Mutations in a nanobody directed at a rhodanese-related sulfurtransferase

The target is a rhodanese-related sulfurtransferase from Desulfurobacteriaceae.

Target sequence: MSIEILIENLKEAIKADKEKPLYGNVDLHRARELIKELGAFVLDVRPPEHVERENAEEIGIPGAVYIPYPELPENLDRLPKPKNHPILVGCKTGKLANRVAGFLEAMGYVNVYVLDGDIDNLIECHRAHTEG

Starting nanobody, numbered sequentially along the chain: QVQLQESGGGLVQAGGSLRLSCAVSGSISIIFNNGWYRQAPGKQREFVASINSLGTTNYRDSVKGRFTISRDNAKNTVYLQMNSLKPEDTAVYYCNAGVTTPSNLRAPEIYWGQGTQVTVSS

Modelled complex:
């Protein structure tokens, strides 16, 4: 990636922030809408020590991918190829997920969202109400 | 301009099958998601099934194992195969699509079809 492309990606991300409520942080209801209506790709980035039960890939949400935060650089090929595919990033609190969202936006992803709160709540909500 | 057209609805006896189709036409850059929803009289529209461009499917629990969503990318058409139909499946079925257009590549928009009636008699 050239520096010119990186600068353009950063400009677009900052411009988009003016129109994104809470910088793209979403609650459970909006997260489920993103998955069902826009086909959002779910990315669980919890370090292994923060996964108390199972990660989102193993038991939870169809098509979800688990990439522990420290392993993210070696697993970028598992992300959607279209840069405008909606991505929903989750972790235990949203803090790491927001850092990852910034990384993805620098790479040129234009539709990145963060689950506000623990991704376990999204997994449990998805299992308890509707499988899809 | 994006248009969706459902077809394949009709009257069927309980236990029967129907296949719904939804053709997406118009000025489209990418279709990220195709979905089926249904609305019975006096009820709110409810999710039935979806398929995204990565091949990931989601189903409402009450239709899992009976309904199958699939997609023909060459025809920009999504299908809902409905088997083992029950009277409670009676509704107007709507398709939708989450797309980007050449005039706005950044923000996906959702477009809806007009609906097709499915009636399952006991």
């Amino acid at each position: 990636m050239s520096i010119e492309i990186l600068i353009e990606n950063l400009k677009e991300a900052i411009k988009a922030d003016k129109e994104k409520p809470l910088y793209g942080n979403v609650d459970l209801h909006r997260a489920r809408e993103l998955i069902k209506e826009l086909g959002a790709f779910v990315l669980d980035v919890r370090p292994p020590e923060h996964v108390e039960r199972e990660n989102a890939e193993e038991i939870g949400i169809p098509g979800a991918v688990y990439i522990p935060y420290p392993e993210l650089p070696e697993n970028l090929d598992r992300l959607p190829k279209p840069k405008n595919h909606p991505i929903l990033v989750g972790c235990k609190t949203g803090k790491l997920a927001n850092r990852v969202a910034g990384f993805l936006e620098a790479m040129g992803y234009v539709n990145v969202y963060v689950l506000d709160g623990d991704i376990d709540n999204l997994i449990e909500c998805h299992r308890a109400h509707t499988e899809g | 301009q994006v248009q969706l057209q459902e077809s394949g609805g009709g009257l069927v006896q309980a236990g029967g099958s129907l296949r719904l189709s939804c053709a997406v036409s118009g000025s489209i850059s990418i279709i990220f998601n195709n979905g089926w929803y249904r609305q019975a009289p006096g009820k709110q529209r409810e999710f039935v099934a979806s398929i995204n461009s990565l091949g990931t499917t989601n189903y409402r629990d009450s239709v899992k194992g009976r309904f199958t969503i699939s997609r023909d990318n060459a025809k920009n058409t999504v299908y809902l195969q409905m088997n083992s139909l029950k009277p409670e499946d009676t509704a107007v079925y709507y398709c939708n699509a989450g797309v980007t257009t050449p005039s706005n590549l950044r923000a996906p928009e959702i477009y809806w079809g007009q609906g097709t009636q499915v009636t399952v008699s006991s």

All structures and effects on binding described here are computed, and only experiments could confirm them.

The first variant, S50Y in CDR2 of the nanobody, is inferior by the score to the starting design. S50 only grazes target K36, and with tyrosine there the complex cannot be modelled reliably. The ring may need more room than this position offers. The starting design remains the running best.

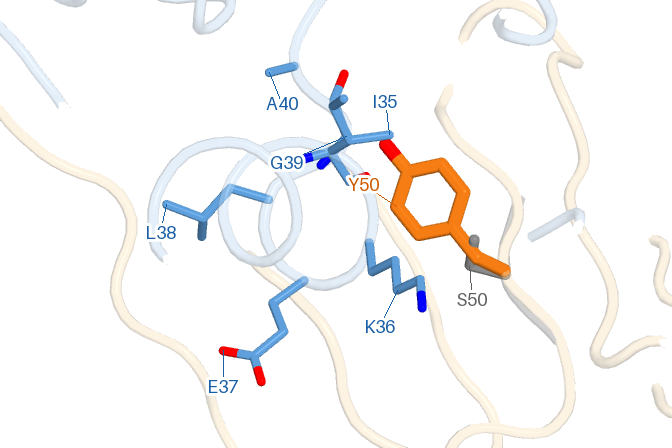
S50Y laid onto the earlier design's pose beside target I35 to A40, with the old side chain gray, the new one orange and target residues blue. Each close-up shows one of several predicted models, with close polar atoms joined by dashes; the text counts only contacts that most of the models share.

L54A, also in CDR2, leaves computed binding essentially unchanged. Leucine rests against target F41, P80 and H85, whereas alanine makes no lasting contact. Binder F47 and N52 also lose their contacts, but binder S29 and T100 gain hydrogen bonds to target N84, and binder I30 meets target P82. These gains may offset the losses. The mutation is not kept.

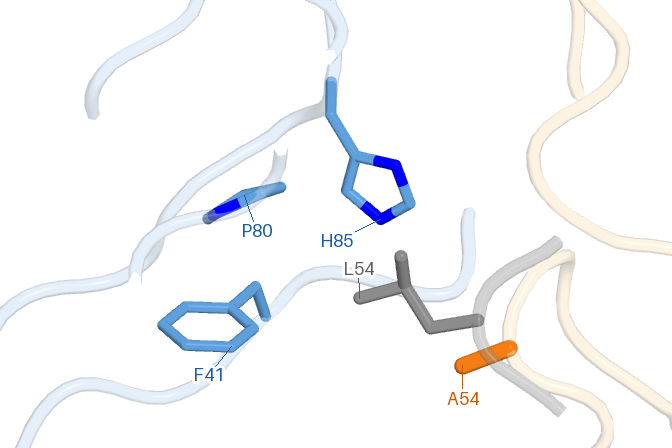
L54A with target F41, P80 and H85.

With L54H, computed binding goes down. No dependable placement of the nanobody emerges, so the histidine's contacts are unknown. Since alanine is tolerated, the likely difficulty lies in fitting a rigid, polar ring against target F41, P80 and H85. L54 stays.

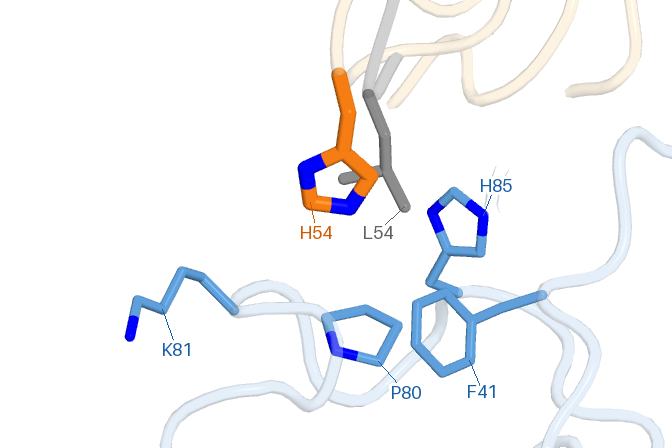
L54H with target F41, P80, K81 and H85.

N96Y, at the base of CDR3, is far superior by the score. The asparagine has no stable contact with the target, while tyrosine hydrogen-bonds to the backbone of target K36 and lies against target E37. Binder Y37 also gains a hydrogen bond to that glutamate. The longer side chain appears to span a gap to the target helix that asparagine cannot cross. This variant becomes the running best.

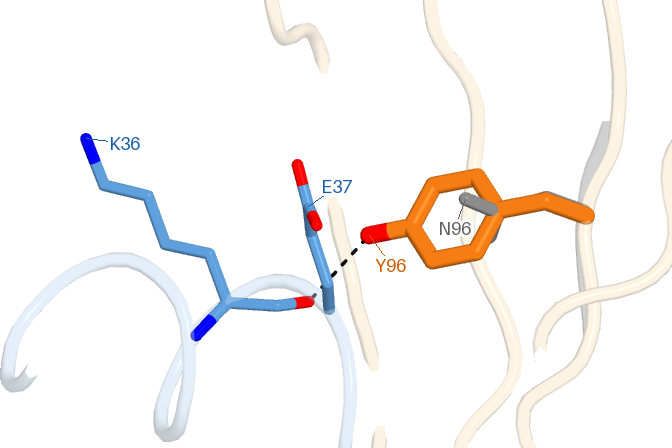
N96Y with target K36 and E37.

Adding P108L/I110V in CDR3 makes computed binding go up. Proline only brushes target L38, N84, P86 and N111, whereas leucine settles against L38, P86, N111 and Y113. At binder position 110, valine keeps isoleucine's contact with target L38 but gives up target E37, and the hydrogen bond from binder Y37 is lost. Fuller coverage of a largely nonpolar patch is a plausible explanation, although the effects of the two mutations cannot be separated. Both are carried forward with N96Y.

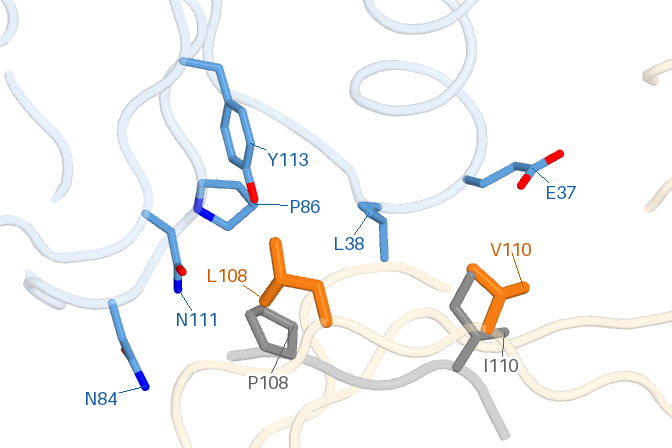
P108L/I110V with target E37, L38, N84, P86, N111 and Y113.

L54P is far inferior by the score to this new running best. Where leucine sat against target F41, P80 and H85, proline yields no trustworthy model of the complex. Proline restricts the backbone and removes its amide hydrogen, so it may distort CDR2 in a way that alanine does not. The mutation is dropped.

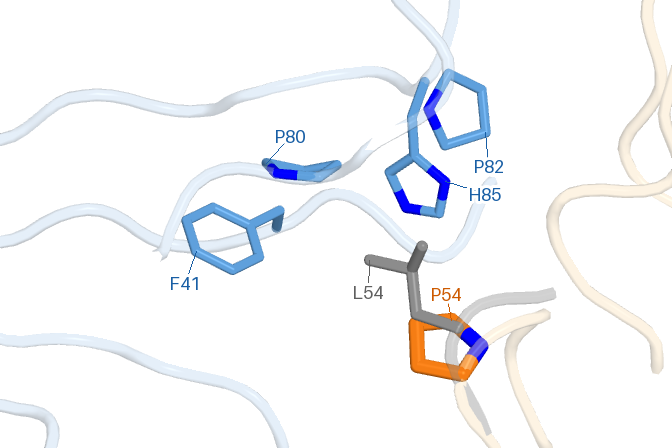
L54P with target F41, P80, P82 and H85.

T56S, in CDR2, lowers computed binding. Threonine touches target P62 and G63; serine stays against P62 and hydrogen-bonds to the G63 backbone. Elsewhere, binder L108 loses contact with target Y113. The new hydrogen bond apparently does not make up for the missing methyl group and the reduced packing, and T56 is retained.

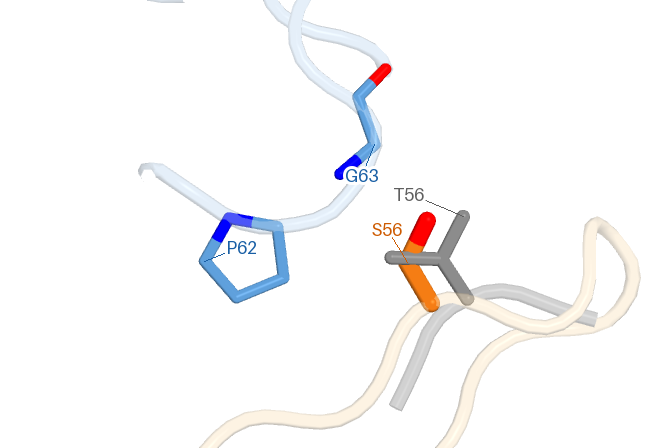
T56S with target P62 and G63.

With N33G in CDR1, computed binding goes down sharply. The asparagine hydrogen-bonds to the backbone of target K36 and E37 and fits against E37, L38 and G39, at the end of a helix. The glycine variant cannot be placed with confidence. An amide is well suited to the exposed backbone of a helix end, so its removal probably costs an anchor and may also loosen the loop. N33 stays.

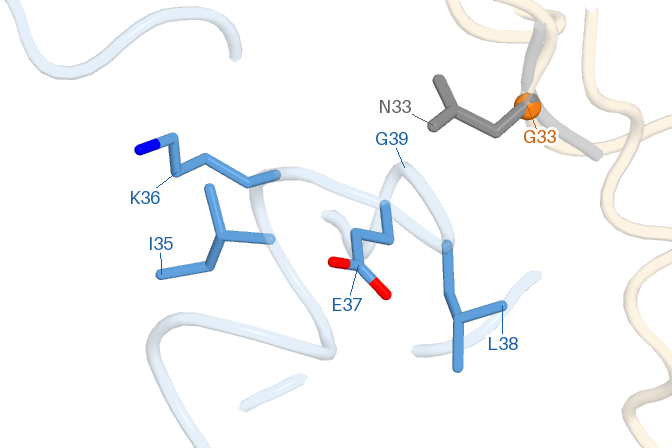
N33G with target I35, K36, E37, L38 and G39.

N58D, in CDR2, is superior by the score. Aspartate preserves the asparagine's contact with target P62 and adds a salt bridge to target K36. Because the two side chains are nearly the same size, the charge is the likely source of the gain. Binder R106 meanwhile leaves the target's V110 for target K15, an approach between like charges that seems tolerated. N58D joins the running best.

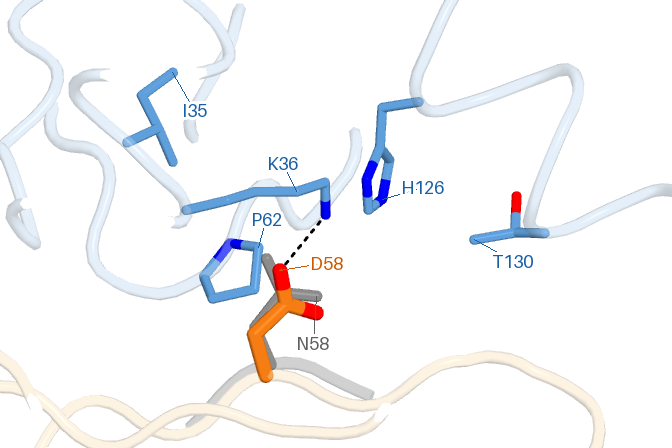
N58D with target I35, K36, P62, H126 and T130.

The CDR1 mutation F32Y is level with the running best by the score. Either ring lies against target N84, H85 and P86, and tyrosine adds hydrogen bonding to the side chain and backbone of N84. Binder R106 no longer rests on target K15. The new bonds may do little more than repay the cost of taking the hydroxyl out of water. F32 is retained.

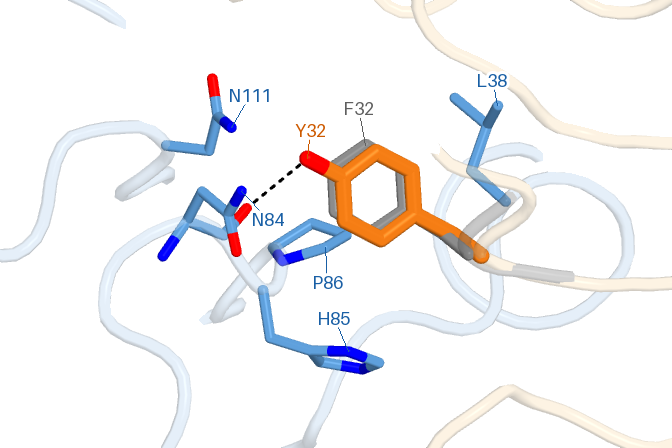
F32Y with target L38, N84, H85, P86 and N111.

The double mutation L54I/Y96Q is far inferior by the score. Isoleucine keeps target F41 and H85 but misses P80. Glutamine still touches target E37, but its hydrogen bond goes to the backbone of E37 instead of K36, and both it and binder F47 are left without packing against K36. A looser fit at either site could be responsible, since neither mutation is tested alone. Neither is kept.

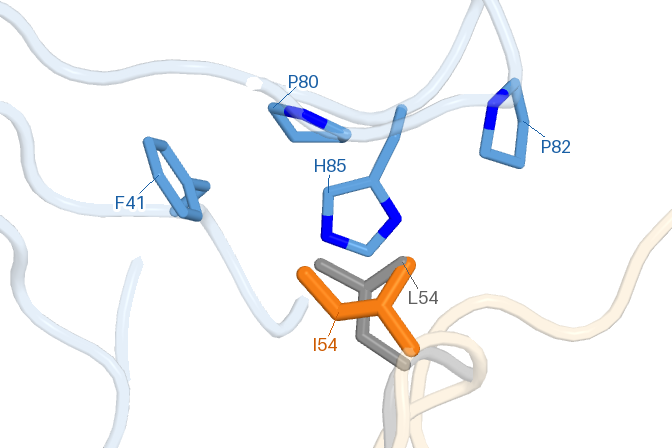
L54I with target F41, P80, P82 and H85.

Computed binding holds about steady with L108M. Methionine covers the same target residues as leucine, namely L38, P86, N111 and Y113, and binder D61 picks up a contact with target T130. The patch seems to accept either nonpolar side chain, branched or unbranched. The running best keeps L108.

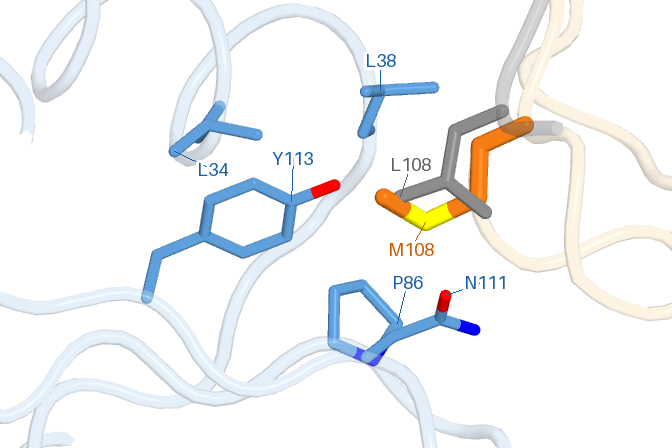
L108M with target L34, L38, P86, N111 and Y113.

L54W/Y96W sends computed binding steeply down. In the running best, L54 meets target F41, P80 and H85, and Y96 meets target K36 and E37. With both tryptophans, no reliable bound arrangement is found. The indole rings may be too bulky, and position 96 also loses its hydroxyl, but the decline cannot be assigned to either mutation. Both are discarded.

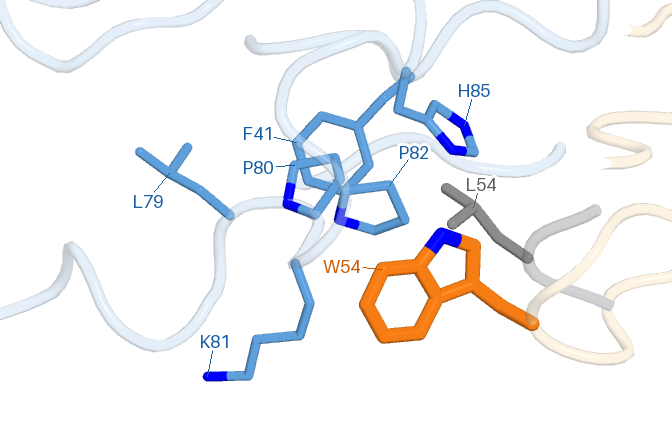
L54W with target F41, L79, P80, K81, P82 and H85.

By the score, T56R is far inferior to the running best. Threonine here touches target P62, and arginine touches both P62 and G63, while binder R106 shifts from target K15 back to the target's V110. These contacts do not explain so large a loss. T56 stays.

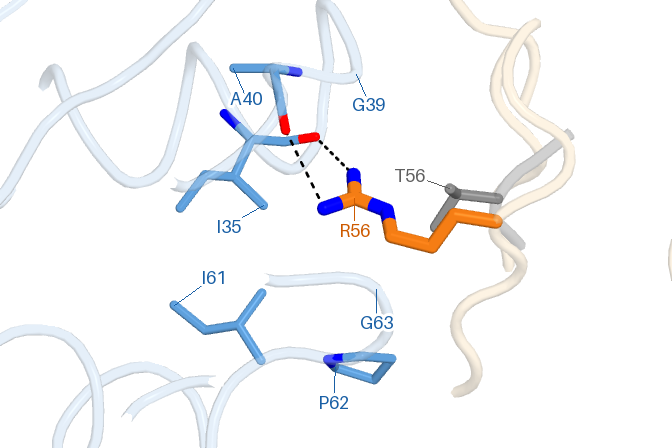
T56R with target I35, G39, A40, I61, P62 and G63.

With L108R, computed binding goes down by a wide margin. Arginine retains target L38 but loses P86, N111 and Y113. Binder Y96 also stops packing against target K36, and binder R106 moves away from target K15. Given that methionine is tolerated, the charged group is probably what suits this largely nonpolar patch so poorly. L108 is retained.

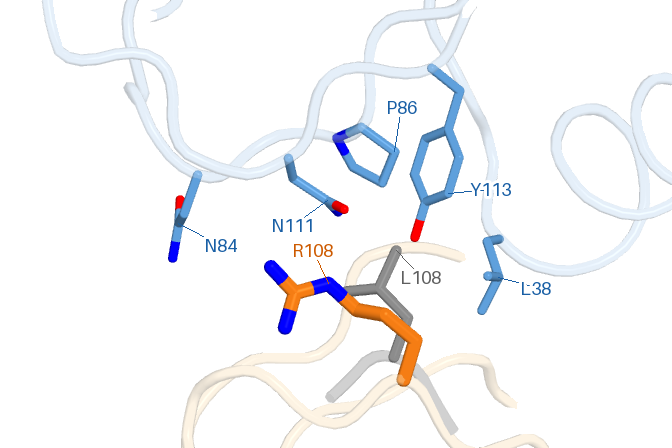
L108R with target L38, N84, P86, N111 and Y113.

The best design overall carries N58D/N96Y/P108L/I110V. It is far superior to the starting nanobody by the score, and its interface is modelled with confidence.

Final sequence: QVQLQESGGGLVQAGGSLRLSCAVSGSISIIFNNGWYRQAPGKQREFVASINSLGTTDYRDSVKGRFTISRDNAKNTVYLQMNSLKPEDTAVYYCYAGVTTPSNLRALEVYWGQGTQVTVSS

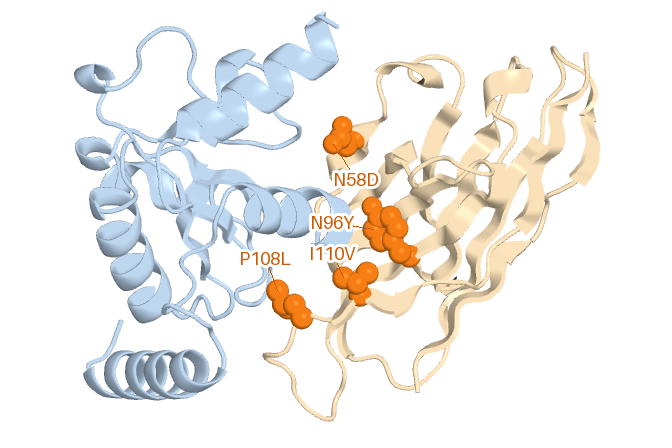
The whole final complex, with the target pale blue, the binder pale orange and the side chains that differ from the start as orange spheres.

The predictions favor a binder that surrounds the helix end at target K36 to G39. This calls for an amide at binder position 33 and a tyrosine at 96, both hydrogen-bonding to the target backbone, and an aspartate at 58 to pair with target K36. Binder F47 and N52 also contact this stretch, although neither is varied. Beside it, the predictions favor leucine or methionine at binder position 108, against target L38, P86, N111 and Y113, with binder V110 lying on target E37 and L38 in the final model. Phenylalanine or tyrosine serves at binder position 32, over target N84 to P86. In CDR2, threonine is preferred at 56, and leucine at 54 covers target F41, P80 and H85, though alanine does about as well in the starting design.

The changes to avoid, on these predictions, are glycine at binder position 33, tyrosine at 50, histidine or proline at 54, serine or arginine at 56, arginine at 108, and the pairs L54I/Y96Q and L54W/Y96W. An added hydrogen bond does not by itself raise computed binding, which goes up in variants that extend the packing or add a complementary charge around target K36 to L38.